The starting design is a 125-residue nanobody with no settled way of sitting on its target, a putative bacterial pre-16S rRNA nuclease. All structures and effects described here are predictions, and none rests on a binding measurement.

Target sequence: MPRVLAIDYGDRHLGLALSDLLEITAQPFGTYTLKASQEENRKFFSDLVKEKKIEEIILGLPIRMDGTEGSRAELTRKFARWLEEATGQKVILWDERLTTKEALKRLDSFKGSFREKKAREDEQAAVIILETYLEKKRYHADRSEENS

Starting nanobody: QVQLVETGGGLVQAGGSLRLSCAASGRSLSLYPVAWFRQAPGTEREFVALIMHSGDTEYADSVKGRFVISRDNDKNMAYLQMNSLKSEDTAIYYCGAALAISVSDIPKPEGYDYWGQGTQVTVSS

Predicted complex (target, then binder):
């Protein structure tokens, strides 16, 4: 089966997670810092999609409740469109508020050093996004078969 | 399973306003992107507006500045406020909900998993 990539989208620092080939588990896949060169960024994602056989990308937003809706939402949609063009794969917009309670709970329980916490925050957010998506995808696949 | 019912349609003079409501049951709409589409006779369903759980919105160019989509999670409702109505806005209006929506599928009816049965809006000249 093709893999799903989840991205925790921040300003320039992206947390990454990949599904297994059965789309059952979500596994951390490190971070990527966007380069000034769009050509380098395009090559990174194009190569990743090909190498890991990714056919769906889930793009999450960081949780900010400051009411600055227009600029952040616009940036995310712009990045999503660019990413679809760069990879040829559909990019699903994910509202991280659907997973925020669980993400905050996991981050609060982490007891590592400051640097370890920071690295894990980006990866863990991407993992939680992907876990939640895969669960919803399976649930609705079951309902589609039941209704057809 | 989400069940959707649209209300608020009717006959209105050009330049007037209507507010459509989309009531959900079965599950909370708070977990889903919600959209309005419309269909005039002899046409395909046309995207009107989308609201994400975050409150982020997107509009078709033909309605931008005139229509406002909103949601009320406590009442499990979504709304479409339609202002400055024109005769070309005459259509059956449908609300739809999706599990997850890709940026390229936002304007496409096939991006949505649940649909209401529609409510008629008729704008007289």
């Amino acid at each position: 089966m093709p893999r799903v990539l989840a991205i925790d989208y921040g300003d320039r620092h992206l947390g990454l997670a990949l599904s297994d080939l059965l789309e059952i588990t979500a596994q951390p896949f490190g971070t990527y810092t966007l380069k000034a060169s769009q050509e380098e960024n395009r090559k990174f994602f194009s190569d990743l999609v090909k190498e890991k056989k990714i056919e769906e990308i889930i793009l999450g937003l960081p949780i900010r409740m400051d009411g600055t809706e227009g600029s952040r939402a616009e940036l995310t949609r712009k990045f999503a469109r660019w990413l679809e063009e760069a990879t040829g794969q559909k990019v699903i917009l994910w509202d991280e508020r659907l997973t925020t309670k669980e993400a905050l709970k996991r981050l609060d329980s982490f007891k590592g050093s400051f640097r370890e916490k920071k690295a894990r925050e980006d990866e863990q957010a991407a993992v939680i996004i992907l876990e939640t998506y895969l669960e919803k995808k399976r649930y609705h696949a079951d309902r589609s078969e039941e209704n057809s | 399973q989400v069940q959707l019912v649209e209300t608020g349609g009717g006959l209105v003079q050009a330049g007037g306003s209507l507010r459509l409501s989309c009531a959900a049951s079965g599950r909370s709409l708070s977990l889903y992107p919600v959209a309005w589409f419309r269909q005039a006779p002899g046409t395909e369903r046309e995207f009107v507006a989308l609201i994400m759980h975050s409150g982020d919105t997107e509009y078709a160019d033909s309605v931008k500045g005139r229509f406002v989509i909103s949601r009320d999670n406590d009442k499990n409702m979504a709304y479409l406020q339609m202002n400055s109505l024109k005769s070309e806005d005459t259509a059956i209006y449908y609300c739809g909900a999706a599990l997850a929506i890709s940026v390229s599928d936002i304007p496409k009816p096939e991006g949505y998993d649940y649909w209401g049965q529609g409510t008629q809006v008729t704008v007289s000249s």

Residues are numbered sequentially along each chain, without an antibody numbering scheme. Every replacement is in the nanobody, and each trial is built on and compared with the running best.

## Trial 1: I101V

Q: Is I101V predicted to raise, lower or preserve binding?

A: Lower it. Valine shortens this hydrophobic CDR3 side chain by one carbon. Neither version has a reliable placement on the target, so contacts cannot explain the decline.

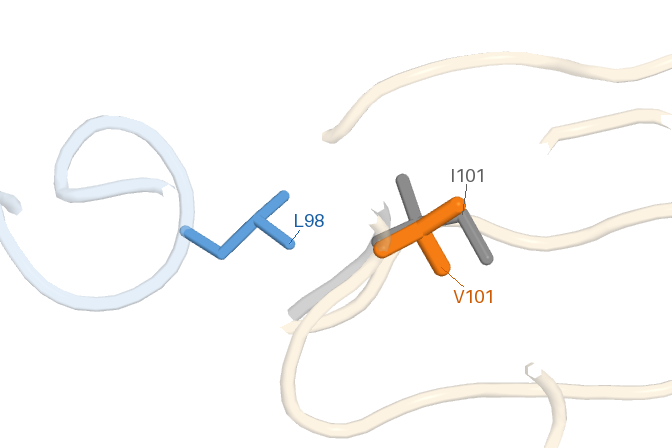
I101V near target Leu98, with the old binder laid onto the new pose and the old side chain gray, the new one orange and target residues blue. Throughout, dashed lines are the polar contacts of just the one model drawn; the text counts only contacts that most of the models share.

## Trial 2: S104D

Q: Does predicted binding rise after S104D?

A: No, it falls. Aspartate puts a negative charge in place of a small hydroxyl side chain in CDR3, right beside the nanobody's own Asp105. The pose remains uncertain.

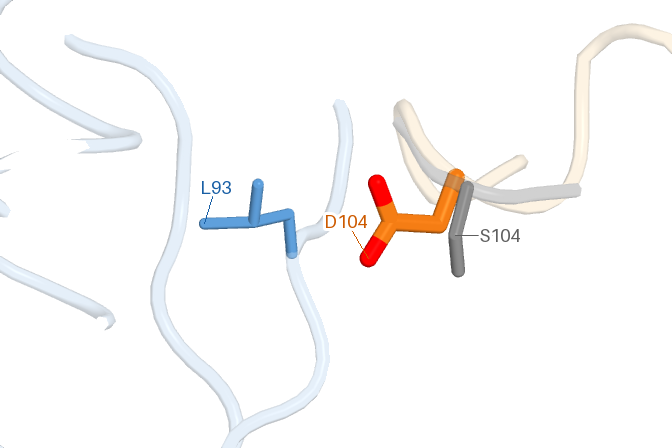
S104D near target Leu93, with the old binder laid onto the new pose.

## Trial 3: D105E

Q: Relative to the running best, would D105E be expected to raise or lower binding?

A: Lower it, most likely. Glutamate keeps this CDR3 charge but holds it one carbon farther out. Without a dependable pose, the cause is unclear.

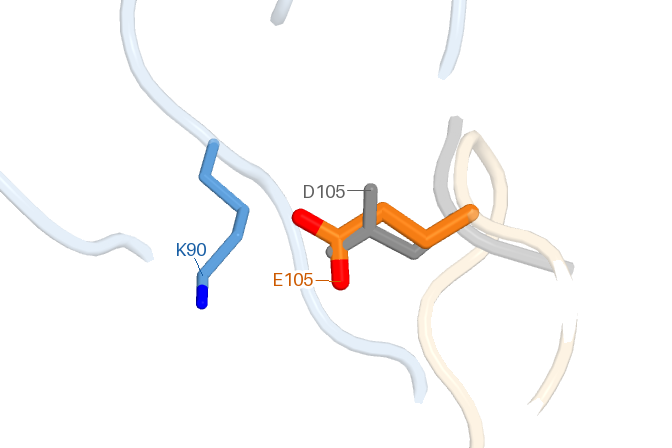
D105E near target Lys90.

## Trial 4: S104K

Q: Would S104K be worth keeping for binding purposes?

A: No, predicted binding declines. Lysine is long and positive, and the nanobody still does not settle. Neither sign of charge improves on serine here.

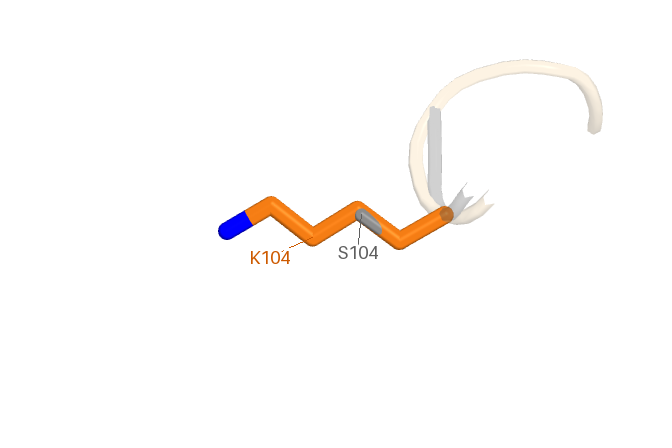
S104K, with the old binder laid onto the new pose and no target residue close enough to draw.

## Trial 5: S104I

Q: Is the S104I variant expected to bind the target worse?

A: Yes, worse. Branched, hydrophobic isoleucine also leaves the pose unresolved. All three alternatives are larger than serine, which hints that this position prefers a small side chain.

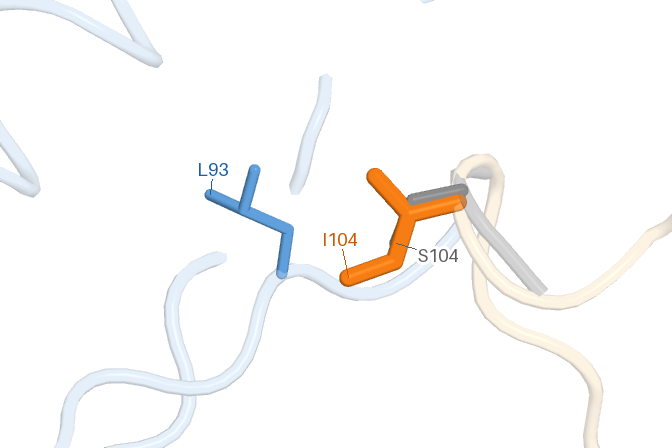
S104I near target Leu93, with the old binder laid onto the new pose.

## Trial 6: I101F

Q: Does I101F improve, impair or maintain predicted binding?

A: It likely impairs it. An aromatic ring adds hydrophobic bulk to CDR3 without giving a trustworthy pose. Both shrinking and enlarging Ile101 fare poorly in the starting design.

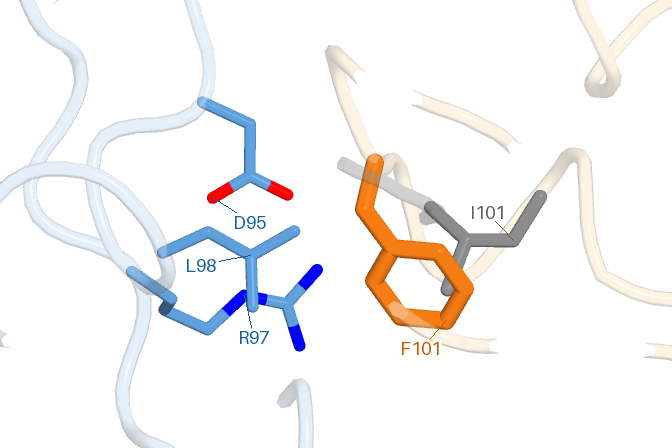
I101F near target Asp95, Arg97 and Leu98, with the old binder laid onto the new pose.

## Trial 7: D56E/V103A

Q: Is D56E/V103A predicted to raise, lower or preserve binding?

A: Lower it. The pair lengthens an acidic side chain in CDR2 and trims a hydrophobic one in CDR3. Placement stays uncertain, and either replacement could be responsible. The starting design remains the running best.

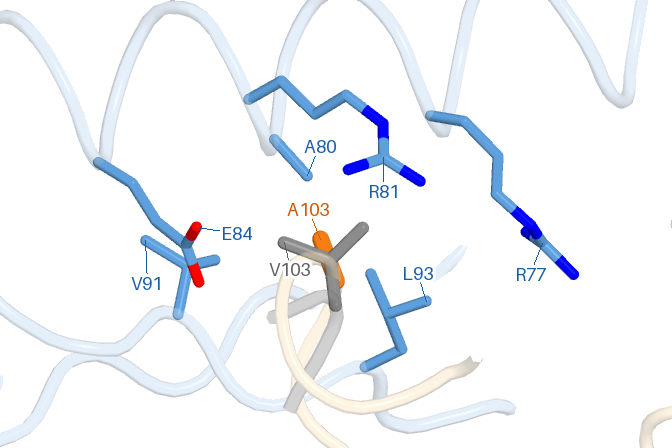
V103A near target Arg77, Ala80, Arg81, Glu84, Val91 and Leu93.

## Trial 8: D56S

Q: Does predicted binding rise after D56S?

A: Yes, it rises. The nanobody now takes a well-defined pose, with Ser56 in CDR2 hydrogen-bonding to Arg77 on a target helix. Aspartate could also pair with arginine, so that bond alone is an incomplete explanation. The target's acidic Glu69 lies nearby, and a neutral hydroxyl may suit these mixed charges better than a carboxylate does. D56S is carried forward.

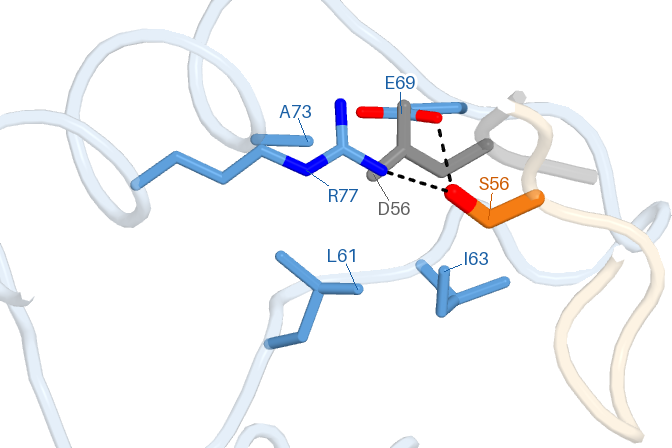
D56S among target Leu61, Ile63, Glu69, Ala73 and Arg77.

## Trial 9: E58T/D105Y

Q: Relative to the running best, would E58T/D105Y be expected to raise or lower binding?

A: Lower it, and by a lot. In the running best, Glu58 in CDR2 forms a salt bridge with target Arg77, and Asp105 in CDR3 forms one with target Lys90. Neutral threonine and tyrosine can make neither, and the defined pose disappears. These charge pairs probably help locate the two loops, though their separate contributions are unknown.

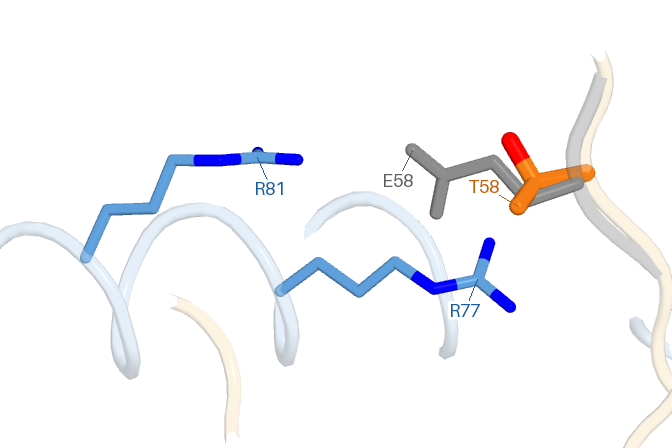
E58T near target Arg77 and Arg81, with the variant laid onto the earlier design's pose.

## Trial 10: I101R

Q: Would I101R be worth keeping for binding purposes?

A: No, predicted binding declines sharply. The backbone of Ile101 hydrogen-bonds to the backbone of Leu93 on a target strand, and with arginine the nanobody no longer docks reliably. Arginine has the same backbone groups, so the effect is presumably indirect. Given the results with valine and phenylalanine, side-chain size and shape here may govern how CDR3 meets the strand.

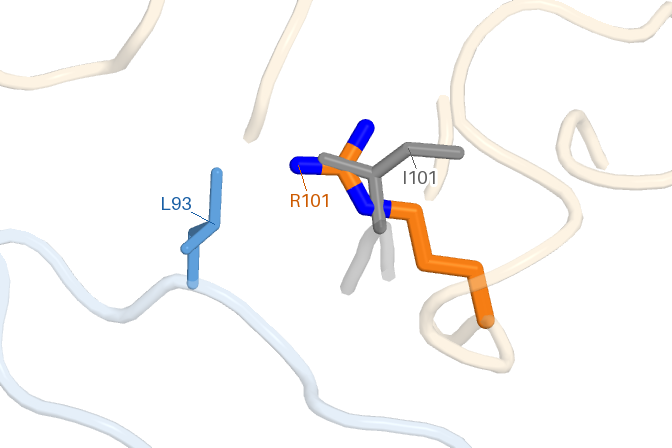
I101R near target Leu93, with the variant laid onto the earlier design's pose.

## Trial 11: H53R

Q: Is the H53R variant expected to bind the target worse?

A: No, better. His53 in CDR2 rests against Asp95 in a target loop and hydrogen-bonds to it through the nanobody backbone. Arginine keeps that bond and adds a salt bridge to Asp95. It also comes close to the target's positive Lys136, but the new charge pair appears to outweigh the repulsion. H53R joins D56S in the running best.

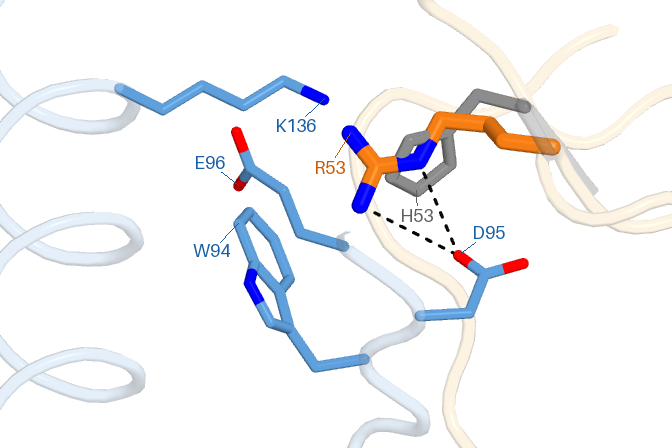
H53R beside target Trp94, Asp95, Glu96 and Lys136.

## Trial 12: S102I

Q: Does S102I improve, impair or maintain predicted binding?

A: It likely impairs it severely. Ser102 in CDR3 fits against target Lys90 and Ile92, whereas isoleucine meets only Lys90. Elsewhere, the nanobody's Met52 loses contact with target Leu93, its Ala100 leaves target Ile92, and its Leu99 loses a backbone hydrogen bond to target Lys136. Such scattered losses suggest that isoleucine fits poorly and shifts the nanobody.

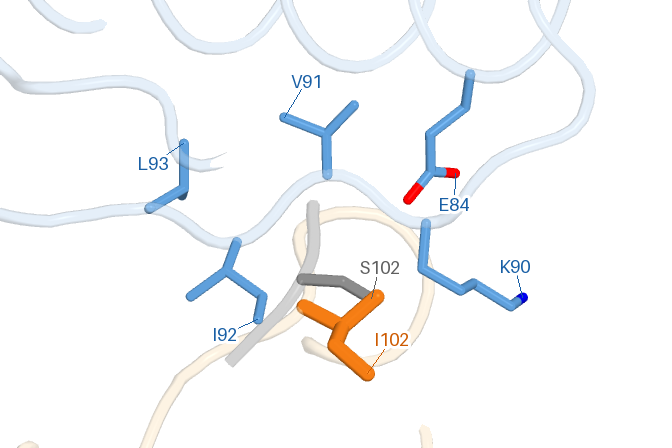
S102I near target Glu84, Lys90, Val91, Ile92 and Leu93.

## Trial 13: L99F

Q: Is L99F predicted to raise, lower or preserve binding?

A: Raise it. Leu99 in CDR3 touches target His140 and makes a backbone hydrogen bond to target Lys136. Phenylalanine gives up that bond but nestles against the target's Trp94 and its helical Tyr133, Lys136, Lys137 and His140. The nanobody's Arg53 also gains contact with Trp94. A broad, flat ring plausibly suits this patch of aromatic groups and lysine carbon chains. L99F is kept.

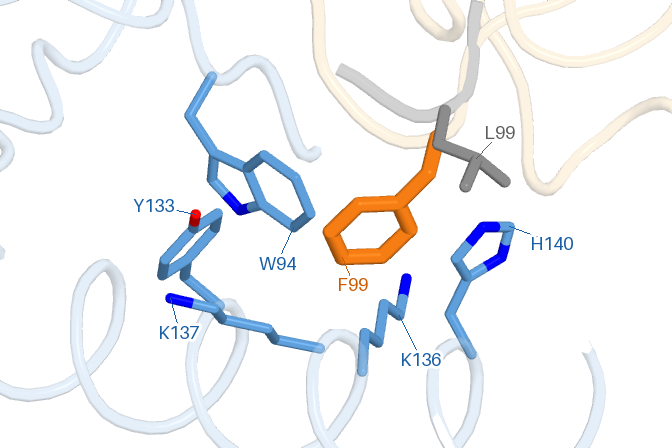
L99F among target Trp94, Tyr133, Lys136, Lys137 and His140.

## Trial 14: G55L/S102G

Q: Does predicted binding rise after G55L/S102G?

A: No, it falls steeply. Position 55 in CDR2 makes no lasting target contact as either glycine or leucine. Gly102 only grazes target Lys90, Val91 and Ile92, where serine sits snugly against Lys90 and Ile92. The nanobody's Arg27 and Met52 also lose contact with target Arg143 and Leu93, respectively. Lost packing may be responsible, but leucine could equally strain the CDR2 turn, so neither replacement takes sole blame.

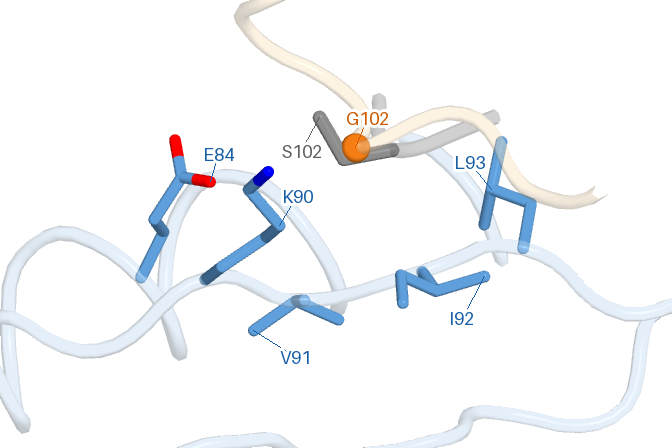
S102G near target Glu84, Lys90, Val91, Ile92 and Leu93.

## Trial 15: R53H

Q: Relative to the running best, would R53H be expected to raise or lower binding?

A: Lower it, most likely. The restored histidine touches target Asp95 and hydrogen-bonds to its backbone, but lacks arginine's salt bridge and its contact with target Trp94. The nanobody's Phe99 also leaves Trp94, and its Ser54 leaves target Ile63. Relief from the charge of target Lys136, plus a backbone hydrogen bond to it from Phe99, apparently cannot compensate.

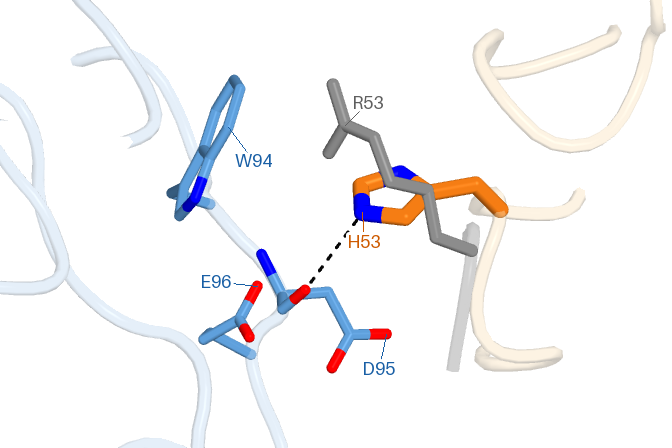
R53H beside target Trp94, Asp95 and Glu96.

## Trial 16: R53Y

Q: Would R53Y be worth keeping for binding purposes?

A: No, predicted binding declines greatly. Tyrosine merely brushes target Asp95 and Arg97, giving up arginine's bonds to Asp95 and its packing against Trp94. The nanobody's Phe99 again loses Trp94, although its Leu31 gains a backbone hydrogen bond to target Lys136. The three residues tried suggest that engaging Asp95 matters: arginine does it best, histidine partly and tyrosine hardly at all.

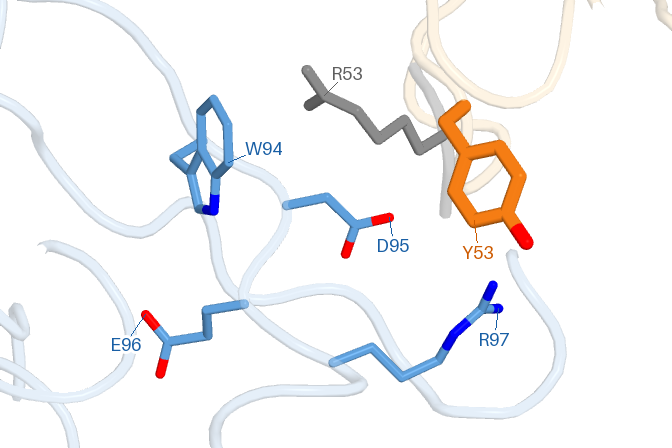
R53Y beside target Trp94, Asp95, Glu96 and Arg97.

## Trial 17: S54G/I101V

Q: Is the S54G/I101V variant expected to bind the target worse?

A: No, better. Gly54 in CDR2 keeps a backbone hydrogen bond to target Asp95 but loses serine's side-chain bond to it and the packing against Asp95 and Ile63. Val101 only skims the target strand, without isoleucine's backbone bond to Leu93. Also gone are the backbone bond from Arg53 to target Asp95, the bond from Ser56 to target Arg77 and the contact of Phe99 with target Trp94.

The gains come in CDR1, along a target helix: Arg27 hydrogen-bonds to the backbone of His140, Tyr32 bonds to His140, and Leu31 lies against Tyr139. The smaller side chains may let the nanobody reseat itself. I101V alone fares worse in the starting design, but that background differs, so neither replacement can claim the credit. Both are kept.

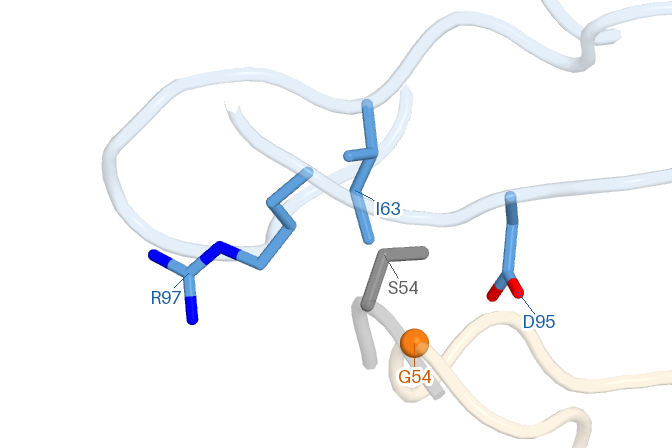
S54G near target Ile63, Asp95 and Arg97.

## The final design

The best design overall carries H53R/S54G/D56S/L99F/I101V. It has a well-defined modelled interface and is predicted to bind far better than the start.

Final nanobody: QVQLVETGGGLVQAGGSLRLSCAASGRSLSLYPVAWFRQAPGTEREFVALIMRGGSTEYADSVKGRFVISRDNDKNMAYLQMNSLKSEDTAIYYCGAAFAVSVSDIPKPEGYDYWGQGTQVTVSS

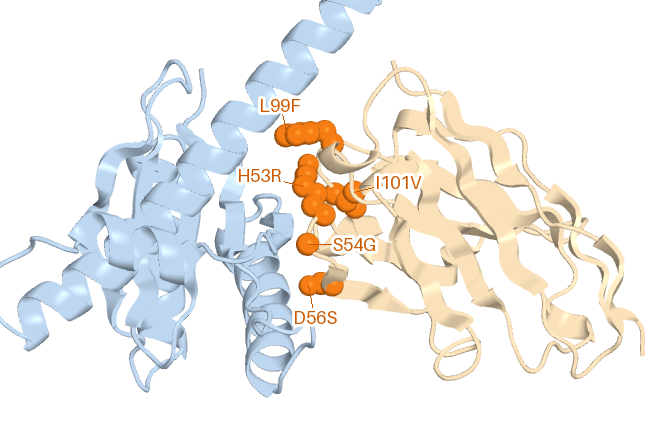
The whole final complex, with the target pale blue, the nanobody pale orange and the side chains that differ from the start as orange spheres.

## What this target wants from a binder

Along the target's strand, the predictions favor compact CDR3 side chains. Ala100 lies against target Ile92 and Ser102 against target Lys90. Val103 packs with target Ala80, Arg81 and Leu93 while pairing backbones with Val91, and Ser104 hydrogen-bonds to target Glu84. Acids at nanobody positions 58 and 105 meet target Arg77 and Lys90.

Around target Asp95, they favor small, neutral CDR2 residues. Gly54, Gly55 and Ser56 all offer it backbone hydrogen bonds, Ser56 adds its hydroxyl, and Met52 covers target Leu61 and Leu93. Arginine is the best residue tried at 53. In the final model it packs against target Trp94 and the Asp95 salt bridge is not evident, so its length may count as well as its charge.

On the helix bearing target His140, they favor an aromatic ring at nanobody position 99, supported by Arg27, Leu31, Tyr32 and Tyr114.

The predictions argue against an acid at nanobody position 56, tyrosine at 53, phenylalanine or arginine at 101, isoleucine at 102, and removing the acids at 58 and 105 together. Larger residues at 104 also look unfavorable, although that evidence comes from designs with uncertain poses.